The binder, a nanobody, covers a largely helical patch on a bacterial 3-deoxy-7-phosphoheptulonate synthase, where acidic side chains and lysines lie beside a few nonpolar residues.

Target sequence: MEKLLVDRKNGKDIIVKVGDIVIGREEKVIISGPCAVEDEKTVMSIAGSLKKLGVHMLRGGAFKPRTSPYSFQGLKFEGLKILKECGDEFNMPIVSEVMDARDLEEAYDYIDMIQIGSRNMYNYTLLKEVGKTKKPILLKRGMSATLNEWIYAAEYIMSEGNMNVVLCERGIRTFESYTRNTLDLNTVAVIKDKYRVPIIVDPSHATGFREYVKPMSLASIAAGADGLIIESHINPDNAISDARQTINVKEMKEIIDKVKQMNKIL

Starting binder sequence: EVQLVESGGGLVQPGGSLRLSCVGSGRGFRLGISGWYRQAPGQEPEFLARISKKGFIRYADSVKGRFTISRDLAKSTVYLQMDYLKPEDTAVYYCNAFVREEIEFAWGQGTQVTVSS

The two are predicted to dock like this:
Amino acid sequence: MEKLLVDRKNGKDIIVKVGDIVIGREEKVIISGPCAVEDEKTVMSIAGSLKKLGVHMLRGGAFKPRTSPYSFQGLKFEGLKILKECGDEFNMPIVSEVMDARDLEEAYDYIDMIQIGSRNMYNYTLLKEVGKTKKPILLKRGMSATLNEWIYAAEYIMSEGNMNVVLCERGIRTFESYTRNTLDLNTVAVIKDKYRVPIIVDPSHATGFREYVKPMSLASIAAGADGLIIESHINPDNAISDARQTINVKEMKEIIDKVKQMNKIL
Amino acid sequence: EVQLVESGGGLVQPGGSLRLSCVGSGRGFRLGISGWYRQAPGQEPEFLARISKKGFIRYADSVKGRFTISRDLAKSTVYLQMDYLKPEDTAVYYCNAFVREEIEFAWGQGTQVTVSS
């Protein structure tokens, strides 16, 4: 049986710091923001509203993986710069996806936590490159990945020297098709029991419907998740990407308040 | 009420230099993200430079290497040093700065820069 760095029996539990934010301790970390960085004014307004609610970190997609090459591809490096400026203003570390190792060098200085998206969980070249950095990594589960495959993807990063890995459960494809994906909360419990890295949950991509984000967020916290990453917007129906799964600021507040209440009794 | 006042504009010969200042004032105002823009007659406004609250700086490609943004947080002042000025730099220059209480940018009235022999 292989000796894995990610295995809890082979080391102490890992705490991941992103600026002043600590993932993996008692306080649940809330990451929120738009699916895509649209423009400076919109992102600034979202960030300001989220900071007032106590959101810890700001997310926004600048490089957008799309099924169609004709869909909005994101603002790319300009989007990262906008996101960083907004995060700086409100002292919110930023999370954004890097899809290609060739973009990593330029993106590195803008991003506080690098997201590896579901489509790139098997991109071993990218995993090794981010593993050679000191940046915190948010490793999203592939849409058809087993737990074992996901754990080995984390091992690819850690084996290159970067122990700052946070797993992100965001739903898997199953035979059930009513929601975008099926959220695998069993995996949250298993990871907390057997592995030494923190785990957060993305109920936005898991469900694909804003109506189900709150209940699945609360269920995720109850299952032991170290935090949540949730798509939100000041005007969700007008969001350039992922409007259907994006919640408004009021809904985000309800989730934050309930998570705080739950954390007192868990 | 936050107010921004630009100064330092004027007439300069090609190849010359100017330093623009933008002083922010108002109860409780602290300088955060701020930047410089310009607008020539009949043209759309053009982004020039920005500095974030934590000092991250970016420039438009058209002025990179010639213009330098800086600031003095104690004086609530942002500066734009403009070197190797060209006739096409002729415009009204505006600063802006973010006002957290309003979640909105405040803008100055502008200062004219004219580059001509």

All structures and binding outcomes here come from computational prediction, not measurement. Numbering runs sequentially along each chain, without an antibody scheme. Each design is compared with the parent sequence, the best so far, and substitutions carry forward only where stated.

## Design 1: binder positions 32, 56 and 98

Isoleucine in place of Gly32, with tyrosines in place of Phe56 and Phe98, is predicted to disfavor binding strongly. In the parent, Gly32 grazes target Glu89, Phe56 lies against target Lys81, Lys84, Glu85 and Tyr110, and Phe98 meets target Met44, Glu89 and Phe90. No reliable complex emerges, and no single substitution can be blamed.

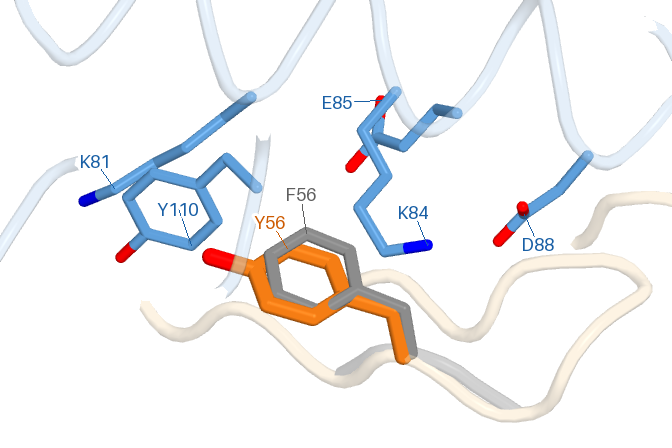
Tyrosine in place of Phe56, overlaid on the parent pose near Lys81, Lys84, Glu85 and Tyr110, with the old side chain gray, the new orange and target residues blue. Only one of the repeated predictions is pictured each time, with dashes for its possible hydrogen bonds; a bond that most other predictions lack is treated as absent in the text.

## Design 2: binder position 104

With phenylalanine in place of Glu104 in CDR3, predicted binding worsens. Neither side chain holds a lasting contact with the target, and binder Lys53 and Ile103 actually gain interactions, so the contacts leave the loss unexplained.

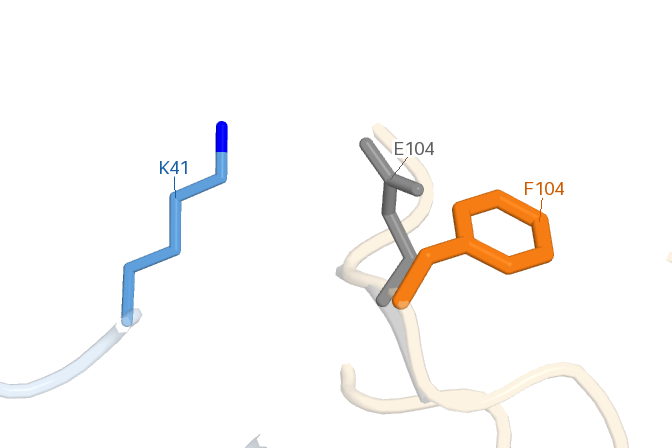
Phenylalanine in place of Glu104, with target Lys41.

## Design 3: binder position 54

Alanine in place of Lys54 sharply lowers the expected affinity. This CDR2 lysine rests against target Asp88 and Asn91 and hydrogen-bonds to the latter. A methyl group offers neither that reach nor a hydrogen-bond donor, which may explain why the complex becomes uncertain.

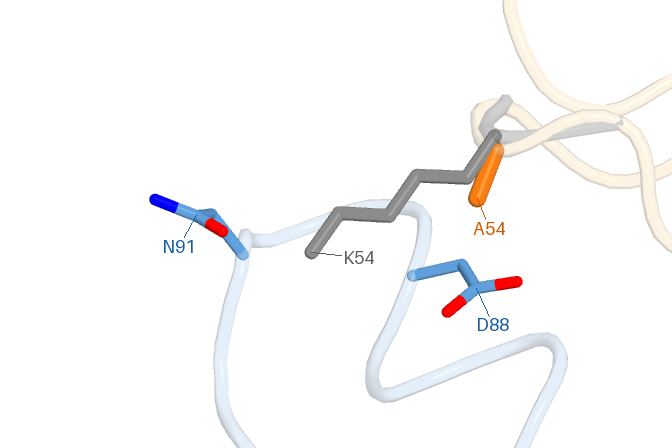
Alanine in place of Lys54, overlaid on the parent pose near target Asp88 and Asn91.

## Design 4: binder positions 52, 54 and 105

Once glutamate replaces Ser52, aspartate replaces Lys54 and leucine replaces Phe105, the nanobody is modelled as a much weaker binder, with no dependable placement. Ser52 and Lys54 both adjoin target Asp88, so the new carboxylates may be repelled. Phe105 also gives up the ring that touches target Glu40 and Met44, and these effects cannot be separated.

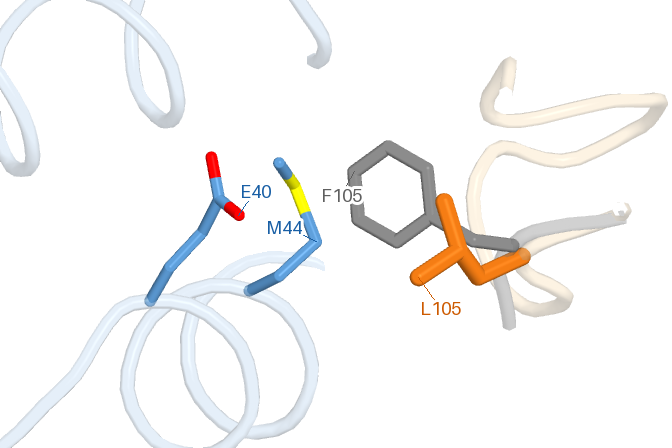
Leucine in place of Phe105, overlaid on the parent pose near target Glu40 and Met44.

## Design 5: binder position 100

Against the parent sequence, glutamine in place of Arg100 likely wins on predicted binding. The CDR3 arginine forms a salt bridge with target Glu89 and touches Phe90. Glutamine keeps the Phe90 contact, settles against Glu89 and hydrogen-bonds to both its side chain and its backbone. A well-placed amide apparently outweighs the ion pair, and Gln100 joins the parent sequence.

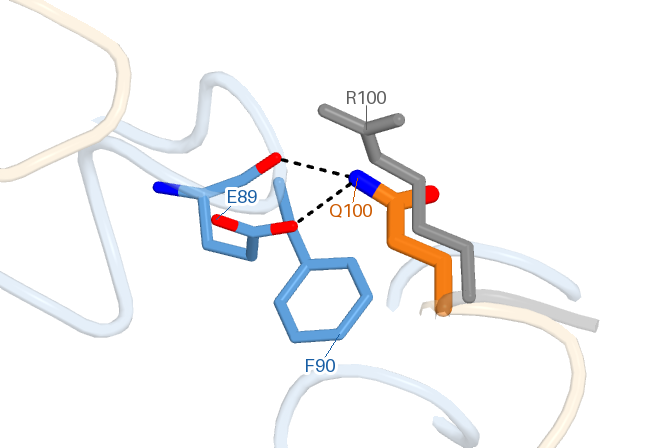
Glutamine in place of Arg100, with target Glu89 and Phe90.

## Design 6: binder position 56

Lysine in place of Phe56 in CDR2 heavily disfavors binding in the model. The ring spans target Lys81, Lys84, Glu85 and Tyr110, whereas lysine reaches only Tyr110. A flat face probably suits the hydrocarbon stems of these side chains better than a flexible cation placed near two target lysines.

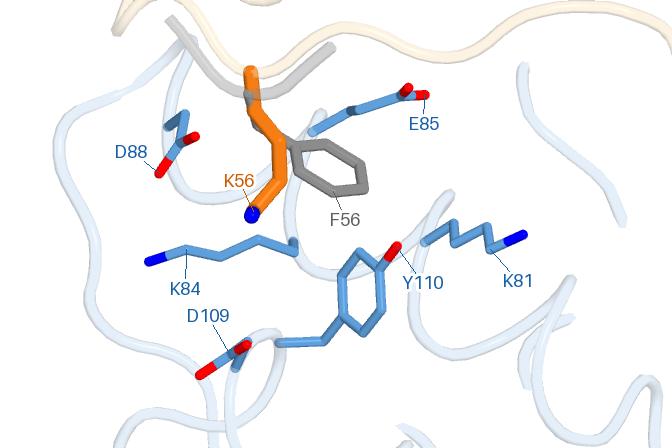
Lysine in place of Phe56, with target Lys81, Lys84, Glu85 and Tyr110.

## Design 7: binder position 103

With leucine in place of Ile103, predicted binding improves. In the current parent, this CDR3 isoleucine touches only target Ser45, while leucine meets target Gly48, Lys52 and Phe90. Moving the branch point outward seems to fit the nonpolar tip into the space beside the glycine. Leu103 is carried forward.

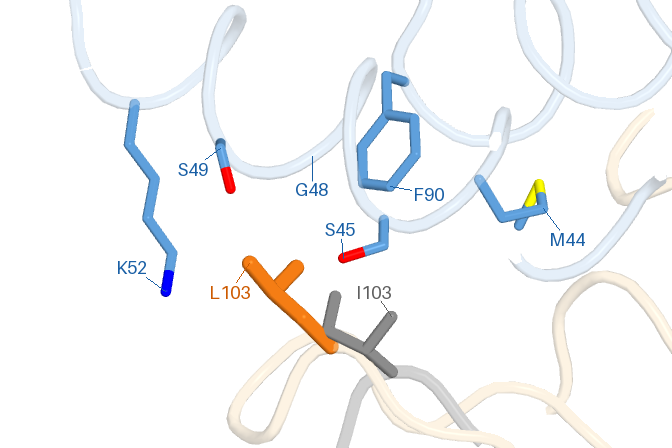
Leucine in place of Ile103, with target Ser45, Gly48, Lys52 and Phe90.

## Design 8: binder position 52

Histidine in place of Ser52 greatly lowers the computed affinity and leaves the binding mode unresolved. The CDR2 serine sits against target Glu85 and Asp88, hydrogen-bonding to the aspartate. An imidazole ring is plausibly too bulky for that spot.

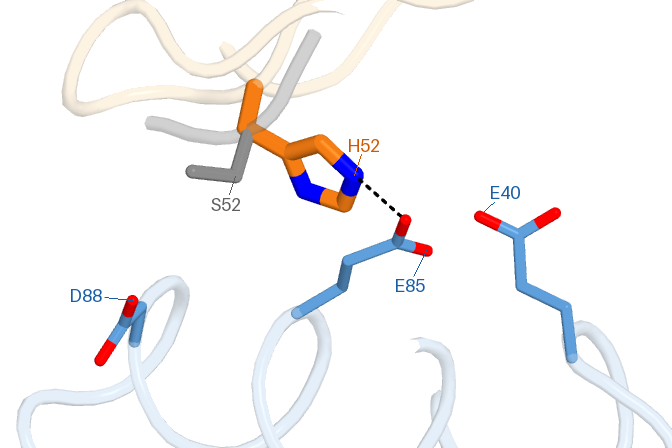
Histidine in place of Ser52, with target Glu85 and Asp88.

## Design 9: binder positions 33, 53 and 103

Once arginine replaces Ile33, aspartate replaces Lys53 and threonine replaces Leu103, the nanobody becomes a far weaker binder in the prediction, without a credible pose. Ile33 and Lys53 both touch target Glu89, which may repel the aspartate, and threonine offers less nonpolar surface than Leu103. The share of each substitution is unknown.

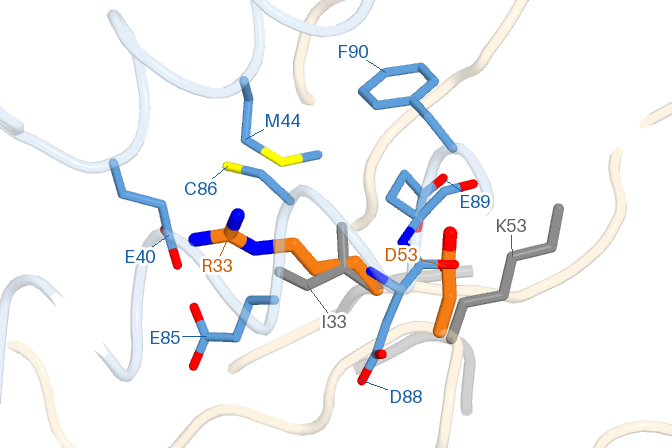
Arginine in place of Ile33 and aspartate in place of Lys53, overlaid on the parent pose near target Glu85 and Glu89.

## Design 10: binder position 98

Leucine in place of Phe98 likely loses to the parent by a wide margin, and no trustworthy complex is predicted. The CDR3 ring lies against target Met44, Glu89 and Phe90. Leucine is also nonpolar, so the ring's size and shape appear to matter.

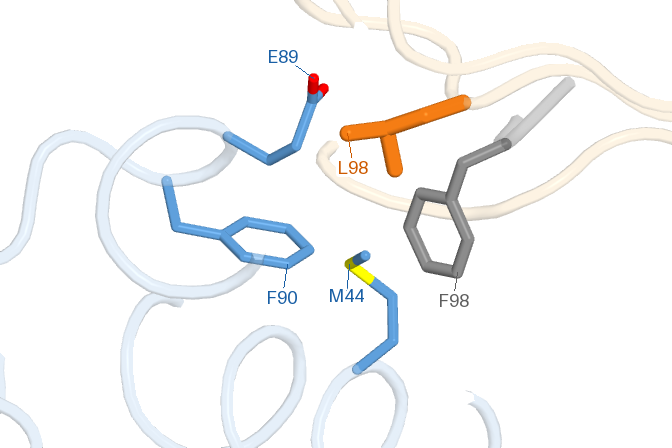
Leucine in place of Phe98, with target Met44, Glu89 and Phe90.

## Design 11: binder position 50

Methionine in place of Arg50 in CDR2 is expected to disfavor binding. It preserves the packing against target Glu85 but cannot form the salt bridge to Glu40, suggesting that the charge itself is useful here.

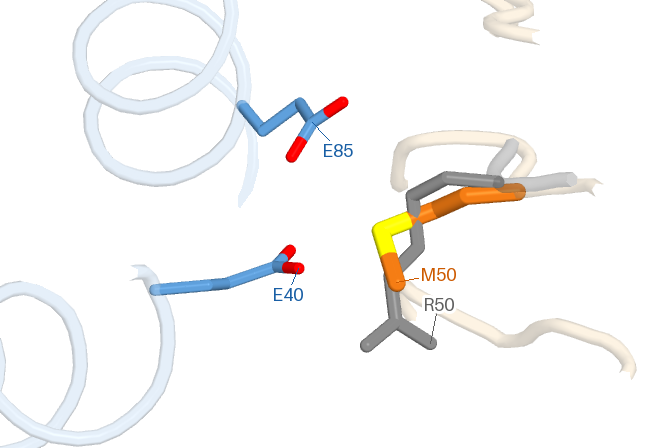
Methionine in place of Arg50, with target Glu40 and Glu85.

## Design 12: binder position 103

With glycine in place of Leu103, modelled binding worsens. Contacts with target Gly48, Lys52 and Phe90 vanish. Although binder Lys54 gains packing against target Asn91, Arg58 loses its salt bridge to target Glu40 and Phe105 leaves target Met44, so the leucine may help seat the wider interface.

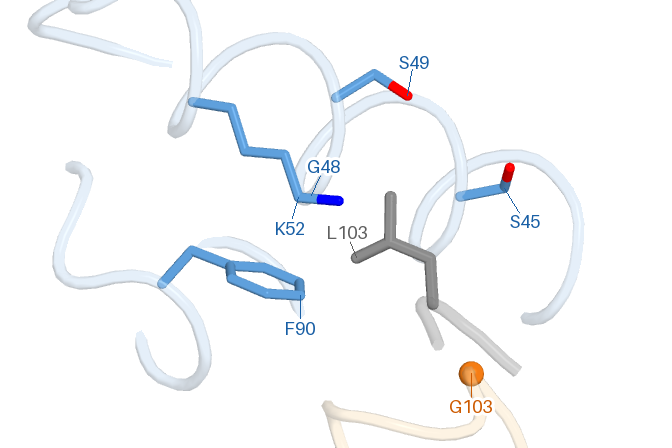
Glycine in place of Leu103, with target Gly48, Lys52 and Phe90.

## Design 13: binder position 104

Glutamine in place of Glu104 leaves predicted affinity essentially unchanged, and the parent stands. Neither residue engages the target steadily, though binder Arg50 loses its packing against target Glu85. The charge seems dispensable in this parent, so its removal probably does not explain the earlier phenylalanine result.

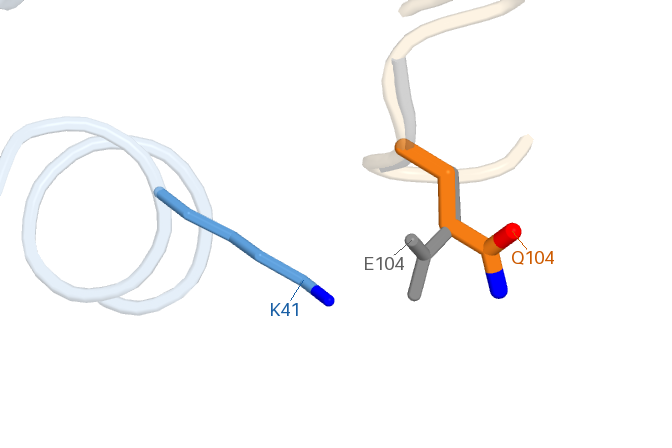
Glutamine in place of Glu104, with target Lys41.

## Design 14: binder positions 33, 53 and 102

Once leucine replaces Ile33, arginine replaces Lys53 and threonine replaces Glu102, the nanobody is predicted to be a tighter binder. In CDR1, Leu33 trades packing against target Glu89 for Met44, keeping the Glu85 contact and the backbone hydrogen bond to Glu89. Where Lys53 merely touches Glu89, arginine adds a salt bridge and a hydrogen bond to that residue's backbone. Position 102 stays clear of the target.

Elsewhere, new salt bridges link binder Arg50 to target Glu85 and binder Glu104 to target Lys41, while binder Arg58, Leu103 and Phe105 each lose a contact. All three substitutions carry forward, with the credit undivided.

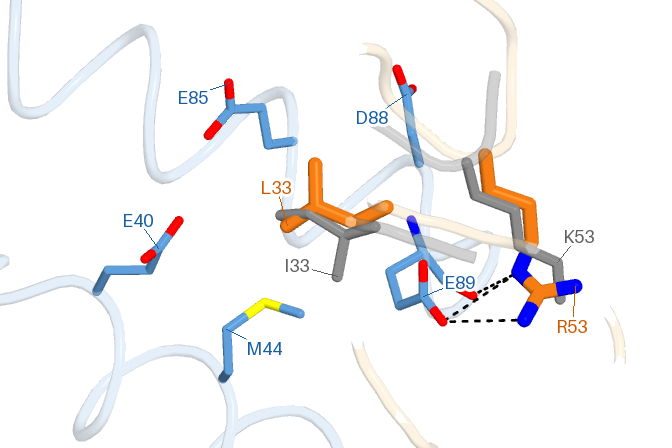
Leucine in place of Ile33 and arginine in place of Lys53, with target Met44, Glu85 and Glu89.

## Design 15: binder position 32

Against the parent sequence, tyrosine in place of Gly32 likely ties on predicted binding and is not retained. Glycine skims target Glu89, and tyrosine finds no lasting partner. Nearby changes may cancel: binder Tyr37 gains a hydrogen bond to target Glu40, while Leu33 loses its backbone bond to target Glu89 and Arg50 its salt bridge to target Glu85.

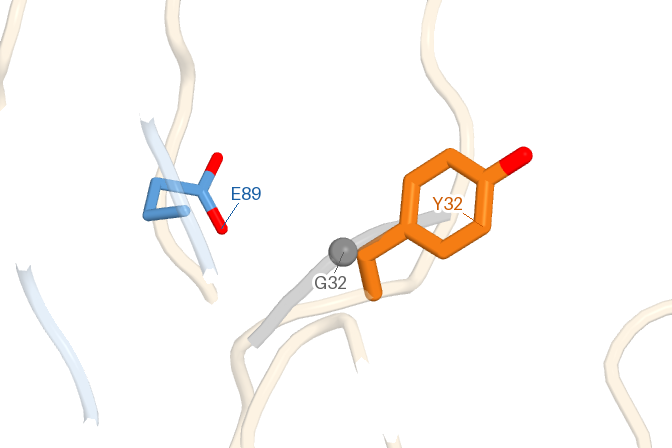
Tyrosine in place of Gly32, with target Glu89.

## Design 16: binder positions 56, 98 and 104

Leucine in place of Phe56, arginine in place of Phe98 and tryptophan in place of Glu104 together strongly disfavor predicted binding, yielding no convincing pose. Both aromatic rings go, along with the salt bridge to target Lys41. The result agrees with earlier losses at these positions but isolates none of them.

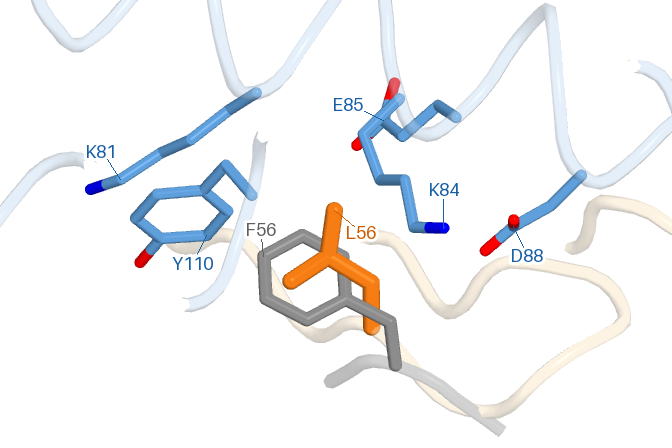
Leucine in place of Phe56, with target Lys81, Lys84, Glu85 and Tyr110.

## What this surface asks of a binder

The best sequence is design 14, carrying Leu33, Arg53, Gln100, Thr102 and Leu103. It is predicted to bind far better than the start, with a confidently modelled interface.

Final binder sequence: EVQLVESGGGLVQPGGSLRLSCVGSGRGFRLGLSGWYRQAPGQEPEFLARISRKGFIRYADSVKGRFTISRDLAKSTVYLQMDYLKPEDTAVYYCNAFVQETLEFAWGQGTQVTVSS

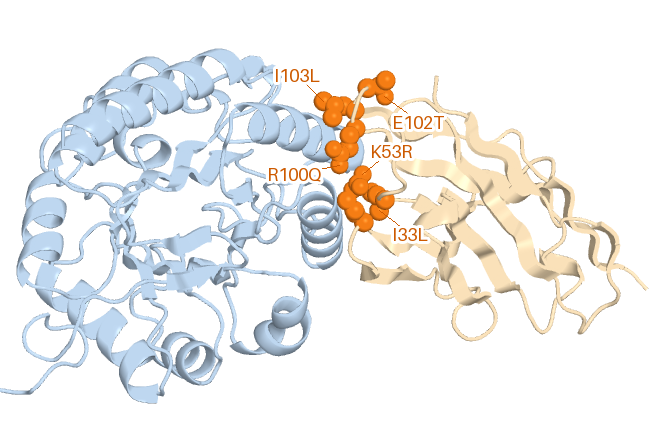
The final complex, with the target pale blue, the binder pale orange and side chains that differ from the start as orange spheres.

The predictions favor phenylalanine at binder positions 56 and 98, one across target Lys81, Lys84, Glu85 and Tyr110, the other against Met44 and Phe90. Leucine suits position 103, also beside target Phe90.

Around these nonpolar contacts, they favor hydrogen-bond donors matched to the target's acids and Asn91: binder Arg50 for Glu40 and Glu85, a small Ser52 for Asp88, Lys54 for Asn91 and a neutral Gln100 for Glu89. Binder Leu33 and Arg53 are supported only jointly with Thr102, and Arg58, which pairs with target Glu78 and Glu85, is never varied.

They argue against replacing either phenylalanine, enlarging Ser52, shortening Lys54 or Leu103, neutralizing Arg50 and placing phenylalanine at 104. New acids in CDR2 also look unfavorable, though they appear only alongside other substitutions.